How does a small protein grip a β-sheet whose surface mixes greasy side chains, charged ones and an open edge of backbone? It has to cover the hydrocarbon while finding partners for any polar groups it takes out of water. That is the problem posed by this site on holo-[acyl-carrier-protein] synthase from Campylobacter lari.

Target sequence: MIGCDIVACSRIESIYNRHNTLFLDKFLSKQEQAYIKNTNTIAGFWAIKEAASKALGVGISKECSFFDIIIFKDNKNAPHIKFSTKVMKEFDIKSASVSVAHDGGFAIAVVAIEKN

Starting minibinder, 71 residues: MERIVKVNTFKELLEALEEALREKGIDVKRIVKRFEEELNKVARVKPGEILLFVKEDGFVVMKENVEILKQ

The two are predicted to dock like this:
Amino acid sequence: MIGCDIVACSRIESIYNRHNTLFLDKFLSKQEQAYIKNTNTIAGFWAIKEAASKALGVGISKECSFFDIIIFKDNKNAPHIKFSTKVMKEFDIKSASVSVAHDGGFAIAVVAIEKN
Amino acid sequence: MERIVKVNTFKELLEALEEALREKGIDVKRIVKRFEEELNKVARVKPGEILLFVKEDGFVVMKENVEILKQ
């Protein structure tokens, strides 16, 4: 299963400028927020979580919240995702891979999920 | 408008995505090229039935037996 999200960075910047940390707290943990360098980072993380939820076939929902999808970075600053134990079991997830890019004023995220 | 587009090759998937992005007024060629590049980092999409779900806020690609790439 593959999910994709393409979001305008300016849209995310506008929401962030209006709501600041209230916006971030809706979809990012404090650990995830520590990675933020600018609004492009925020747009990238939004796109990742939307893409991951779409790859599961449910979107952001009761079955898969923003907080069931966990973004972390390796020592080369490359993004990775993992899922809550609930979501791992419910969707029979074996592995997931993520890639994110910024181009042309958009954040582009692709998430591929392998099930058992 | 949400819809499902059925295609059979990766090239046809990219063409369908291009059409869907054009409907949203996005710079189609640049974005589709970047999507292809990012997808190739995470998966290999073999020939066979591919479903593209066009959603208001994004896309879902469904293909069985997608080879996941590490990194």
């Amino acid at each position: 299963m593959i999910g994709c999200d393409i979001v305008a960075c300016s849209r995310i910047e506008s929401i962030y400028n209006r709501h600041n940390t209230l916006f971030l707290d809706k979809f990012l943990s404090k650990q995830e927020q520590a990675y933020i360098k600018n609004t492009n980072t925020i747009a990238g993380f939004w796109a990742i979580k939307e893409a991951a939820s779409k790859a599961l076939g449910v979107g952001i929902s009761k079955e898969c919240s923003f907080f069931d999808i966990i973004i972390f970075k390796d020592n080369k600053n490359a993004p990775h995702i993992k899922f809550s134990t609930k979501v791992m079991k419910e969707f029979d997830i074996k592995s997931a891979s993520v890639s994110v890019a910024h181009d042309g004023g958009f954040a582009i995220a692709v998430v591929a999920i392998e099930k058992n | 408008m949400e819809r499902i587009v059925k295609v059979n090759t990766f090239k046809e998937l990219l063409e369908a995505l291009e059409e869907a992005l054009r409907e949203k007024g996005i710079d189609v060629k640049r974005i589709v090229k970047r999507f292809e590049e990012e997808l190739n980092k995470v998966a290999r999409v073999k020939p066979g039935e591919i479903l593209l779900f066009v959603k208001e806020d994004g896309f879902v690609v469904m293909k069985e037996n997608v080879e996941i790439l590490k990194q």

All structures and binding effects described here are computed predictions, and none has been measured.

In the starting model, binder strand 4 pairs with the target's N-terminal strand, while binder helix 2 lies across the sheet. Below, target residues are marked as such, and all others belong to the binder. Each candidate is made from the incumbent, the best design so far, and compared with it.

## Candidate 1: V60->S

V60, in strand 4, rests against target K54. What happens when it becomes a small, polar serine?

Prediction: The calculation favors this candidate, which becomes the incumbent. S60 still touches target K54 and adds a hydrogen bond to target D5. A hydroxyl probably suits that carboxylate better than valine's methyl groups do.

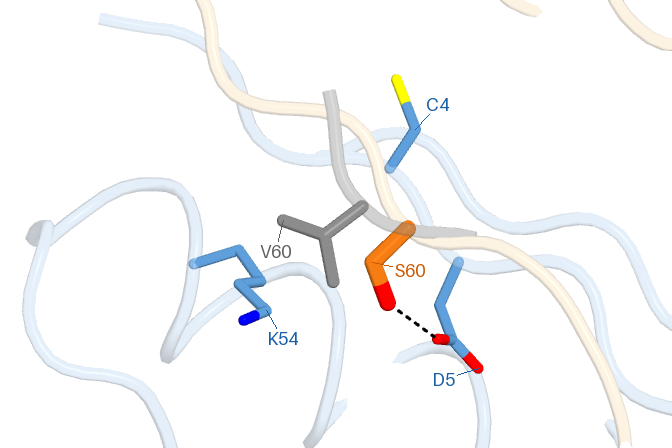
V60->S near target C4, D5 and K54, with the old binder laid onto the new pose (old side chain gray, new one orange, target residues blue). The close-ups each come from a single predicted structure, whose polar contacts are dashed; the description keeps to bonds found in a majority of the models.

## Candidate 2: Q71->Y

The terminal Q71 only grazes target S97 and V98. How does an aromatic ring fare there?

Prediction: Tyrosine is strongly disfavored, so Q71 stays. The model cannot place this variant reliably, and the old contacts do not explain the penalty.

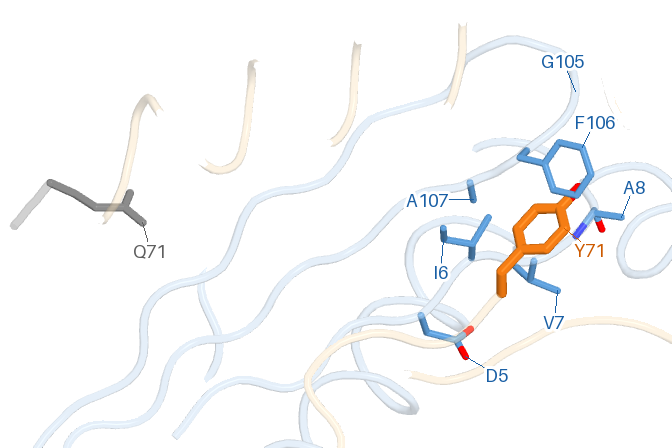
Q71->Y laid onto the earlier design's pose, with target D5 through A8 and G105 through A107.

## Candidate 3: F35->I

From helix 2, F35 covers target C4, I6 and I108. Can another hydrophobic residue do its job?

Prediction: The calculation disfavors isoleucine, and the incumbent stands. No dependable pose emerges, but a shorter, branched side chain may be unable to span the patch as the ring does.

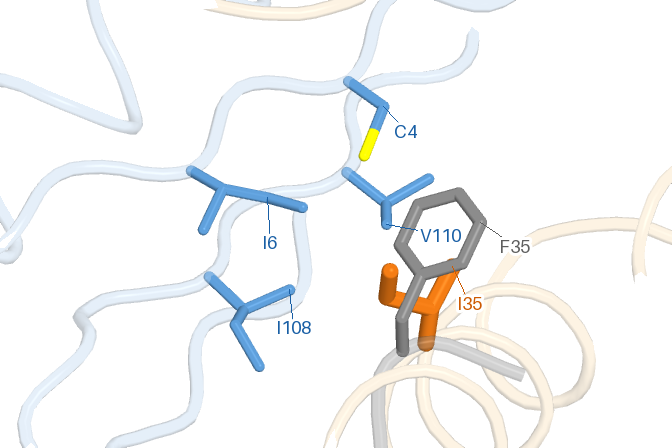
F35->I with target C4, I6, I108 and V110.

## Candidate 4: S60->H

S60 hydrogen-bonds to target D5 and touches target K54. What does histidine, also polar, do in its place?

Prediction: It is disfavored, and serine remains. H60 contacts target K54 but makes no bond to target D5. The salt bridge from K55 to target D5 also goes, as does the backbone bond from D57 to target A8. The ring may be too bulky for this polar cluster.

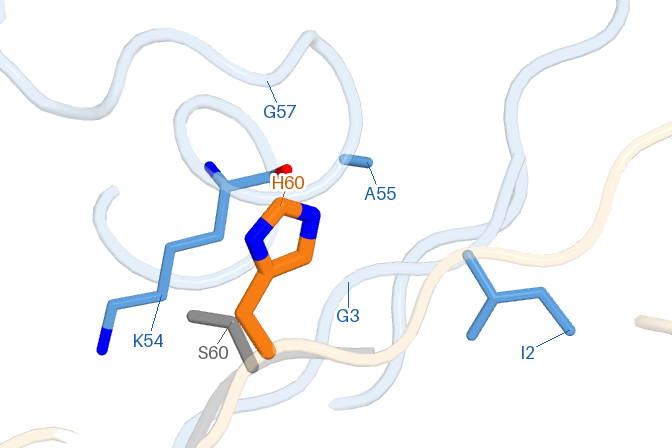
S60->H with target I2, G3, K54, A55 and G57, the old binder laid onto the new pose.

## Candidate 5: E38->Q + S60->I

E38, in helix 2, hydrogen-bonds to target S99 and touches target A101, while S60 bonds to target D5. What comes of neutralizing the first and making the second hydrophobic?

Prediction: The pair is disfavored and set aside. Q38 keeps its hydrogen bond and reaches target V110. I60 loses the bond to target D5, and the links from K55 to target D5 and from D57 to target A8 disappear. The resemblance to histidine implicates position 60, though either substitution could contribute.

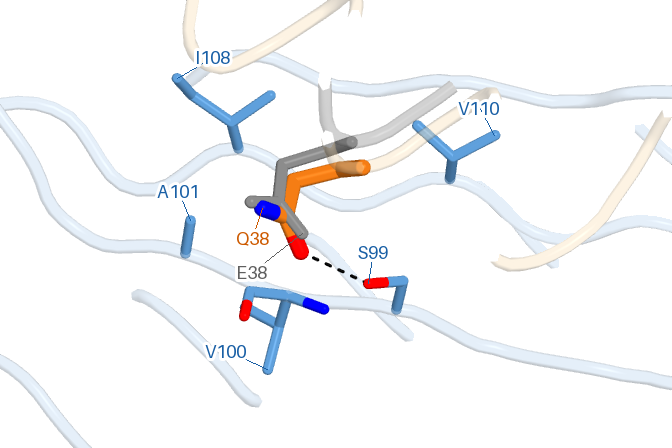
E38->Q with target S99, V100, A101, I108 and V110.

## Candidate 6: L39->V + I68->V

L39 in helix 2 touches target I2 and V110, and I68 in strand 5 lies along target A112, I113 and E114. What if both are shortened?

Prediction: Favored by the calculation, both valines enter the incumbent. V39 keeps only target V110 and V68 only target A112, while E38 gains contact with target I108 and V42 with target S97. Less bulk may let the helix settle differently, but neither substitution can be credited alone.

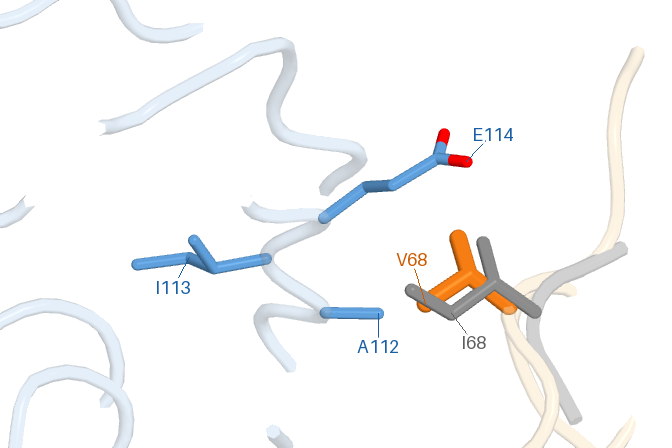
I68->V with target A112, I113 and E114.

## Candidate 7: K63->S

In strand 4, K63 both leans on target I2 and pairs with it through the backbone. How does a short, neutral side chain compare?

Prediction: Serine is strongly favored and carried forward. S63 keeps the backbone bond but gives up the packing, and E38 loses a hydrogen bond to target S99. These contacts do not explain the gain, although removing a long, charged chain from beside an isoleucine might help.

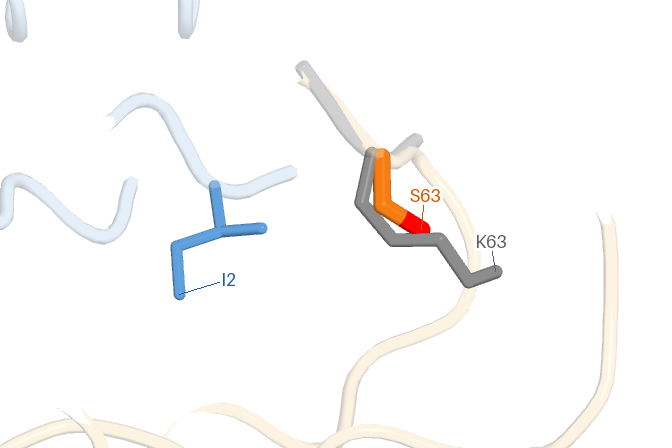
K63->S beside target I2.

## Candidate 8: I31->E

I31, in helix 2, sits against target F106. What does a carboxylate do here?

Prediction: The calculation strongly disfavors it, leaving I31 in place. E31 loses the aromatic neighbor and lies close to target D103. Lost hydrophobic contact and repulsion between the acids probably both count.

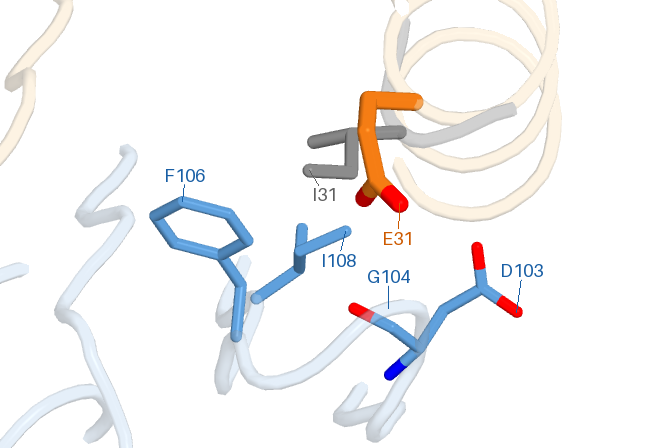
I31->E with target D103, G104, F106 and I108.

## Candidate 9: S60->V

S60 still bonds to target D5 and touches target K54. With other positions now changed, how does the original valine fare?

Prediction: Valine is strongly disfavored, so the incumbent keeps serine. V60 touches target K54, but target D5 loses both the hydrogen bond and its salt bridge with K55. This suggests that serine supports a small polar network.

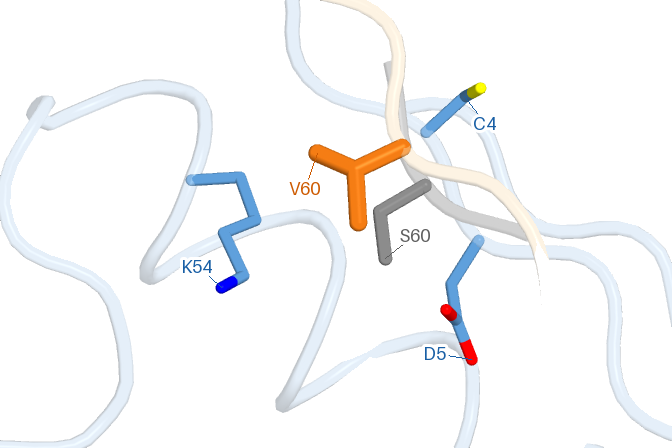
S60->V with target C4, D5 and K54.

## Candidate 10: E38->Q + A43->S

E38 now touches target A101 and I108 and has a backbone hydrogen bond with target S99. A43, in strand 2, just brushes target I2 and A112. What follows when the acid becomes an amide and the alanine gains a hydroxyl?

Prediction: This pair is strongly disfavored, and neither substitution is kept. Both new residues retain the old contacts, which leaves the result unexplained. The cost could lie in the lost charge, in a hydroxyl near hydrophobic groups, or in both.

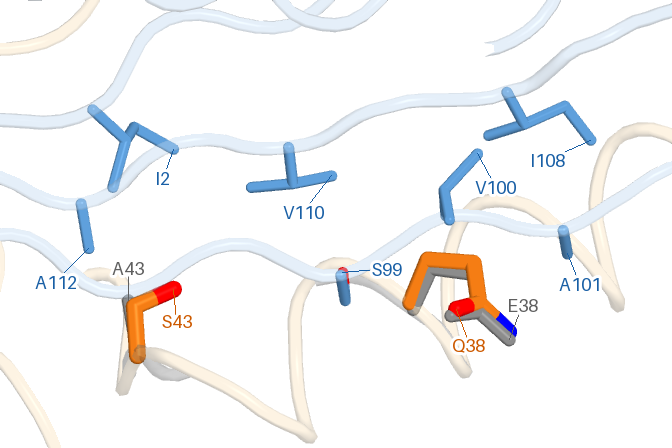
E38->Q + A43->S with target I2, S99, A101, I108 and A112 among the residues drawn.

## Candidate 11: G58->I + V61->M

In strand 4, G58 makes only glancing contact with target I6, while V61 touches target C4 and pairs with its backbone. What if both grow larger?

Prediction: The calculation strongly disfavors the combination, and the incumbent holds. I58 reaches target R11 and M61 adds target I2, but K55 loses its salt bridge to target D5. Extra bulk or the loss of glycine's flexibility may strain the strand.

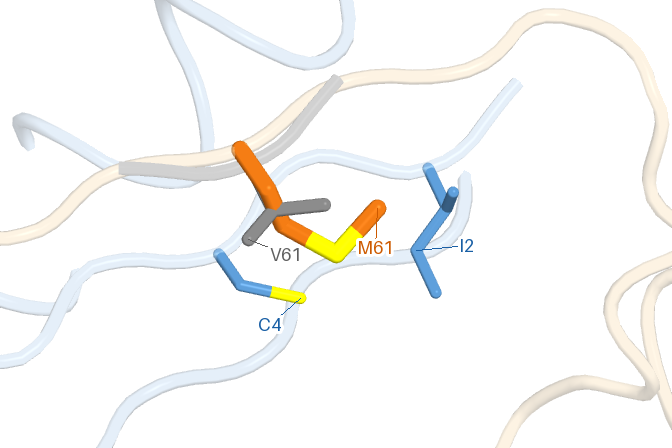
V61->M with target I2 and C4.

## Candidate 12: V42->F

V42, in helix 2, nestles among target S97, V110 and A112. How does this spot receive a phenyl ring?

Prediction: Phenylalanine is strongly disfavored and dropped. F42 touches target S97, V98, S99 and V110 but leaves target A112, and K41 loses contact with target S99. The ring probably fits less snugly between helix and sheet, despite its wider reach.

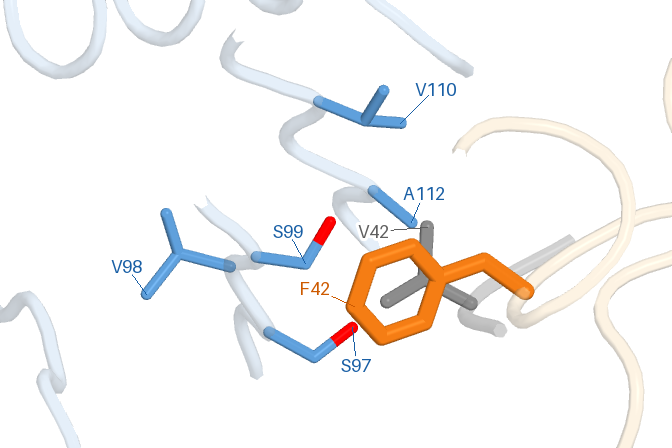
V42->F with target S97, V98, S99, V110 and A112.

## Candidate 13: M62->L

M62 extends from strand 4 to target K54 and G57. Is leucine, of similar size, interchangeable with it?

Prediction: The exchange is strongly disfavored, so methionine stays. L62 touches only target K54, and S60 loses its own contact with that lysine. Methionine's longer, unbranched chain seems better shaped for this surface.

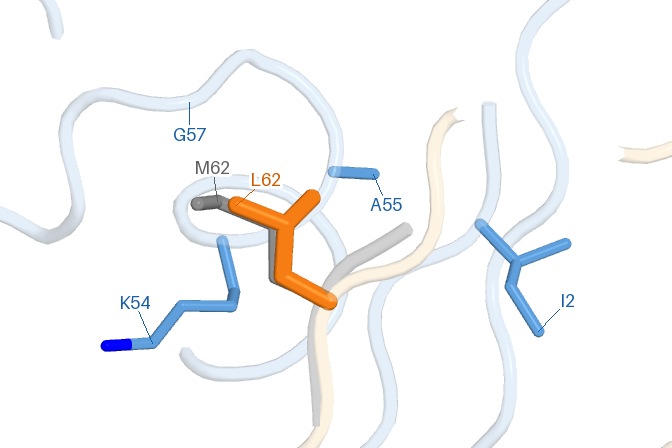
M62->L with target I2, K54, A55 and G57.

## Candidate 14: V28->G + R30->E

In helix 2, V28 has no lasting contact with the target, while R30 forms a salt bridge with target D103. What results from removing one side chain and reversing the other's charge?

Prediction: The calculation favors the pair, making it the new incumbent. E30 still touches target D103, now as a like charge, while L21 gains contact with target F106 and E64 with target M1. A shift in packing may outweigh the lost bridge, but the local chemistry does not explain the gain, and neither substitution is tested alone.

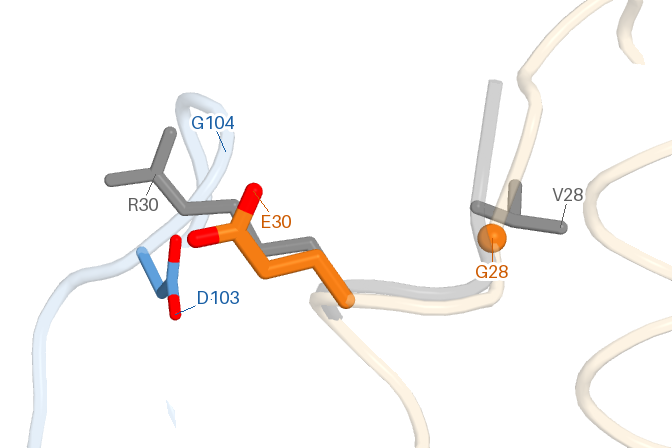
V28->G + R30->E with target D103 and G104.

## Candidate 15: R34->F

R34, in helix 2, lies over target A101 and I108 and also forms a salt bridge with target D103. What happens with an uncharged ring instead?

Prediction: This candidate is disfavored, and R34 is retained. F34 touches only target D103, with no salt bridge. Arginine probably serves twice here, packing with its stem and pairing with its charged tip.

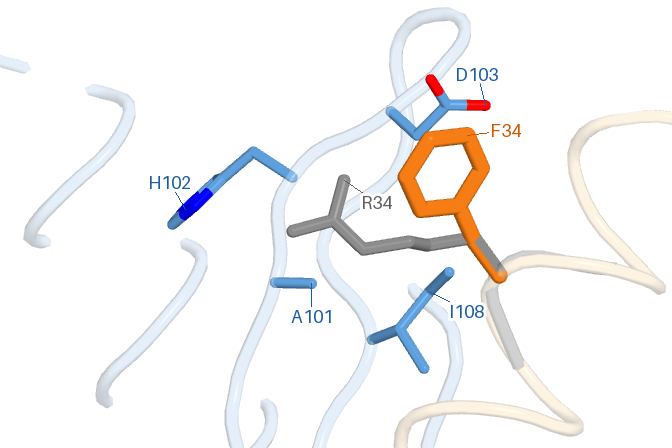
R34->F with target A101, H102, D103 and I108.

## Candidate 16: V61->F

V61 contacts target C4 and shares a backbone hydrogen bond with it. How does an aromatic residue compare?

Prediction: The calculation disfavors it, and valine stays. F61 preserves both interactions and adds target I2, as methionine does. The contacts show no clear cause, though crowding would fit both larger residues.

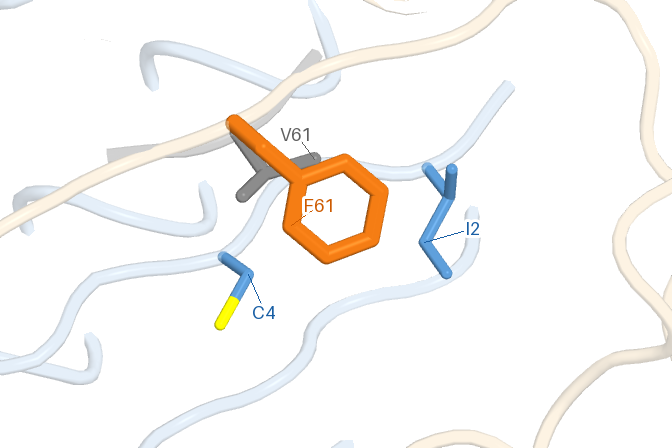
V61->F with target I2 and C4.

## Candidate 17: F35->Y + F59->N

F35 covers target C4, I6 and I108. F59, in strand 4, also rests on target I6 and pairs with its backbone. What if both become more polar?

Prediction: The pair is strongly disfavored and not adopted. Y35 trades target I6 for target V110, and N59 keeps only the backbone bond. Withdrawing both rings from target I6 is a likely cause, although their shares cannot be separated.

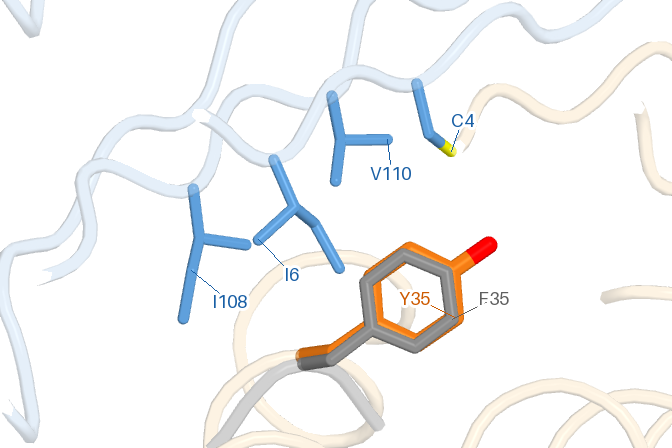
F35->Y with target C4, I6, I108 and V110.

## What this target asks of a binder

The best design overall is candidate 14, which the calculation strongly favors over the start. It carries V28->G + R30->E + L39->V + V60->S + K63->S + I68->V.

Final sequence: MERIVKVNTFKELLEALEEALREKGIDGKEIVKRFEEEVNKVARVKPGEILLFVKEDGFSVMSENVEVLKQ

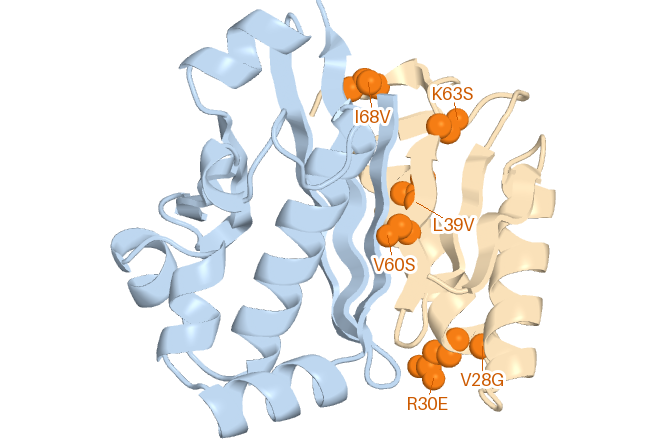
The final complex, with the target pale blue, the binder pale orange and side chains that differ from the start as orange spheres.

The predictions favor a binder that extends the target's sheet, pairing the backbones of D57, F59, V61 and S63 with target A8, I6, C4 and I2. Along that strand, they prefer a small hydroxyl at position 60, which joins K55 in engaging target D5. They also prefer compact valine at 61, flexible methionine at 62 and serine over lysine at 63.

Across the face of the sheet, they favor hydrophobic I31 against target F106, phenylalanine at 35 and probably 59 around target I6, arginine at 34 for target D103, and a small hydrophobic residue at 42. The valines at 39 and 68 are supported only as a pair, as are G28 and E30, and the case for keeping E38 also rests on paired substitutions.

The predictions argue against bulk at 42, 60 or 61, a nonpolar residue at 60, an acid at 31 and, for unclear reasons, tyrosine at 71. At this site, a side chain's fit and polarity appear to matter more for predicted binding than how much of the target it touches.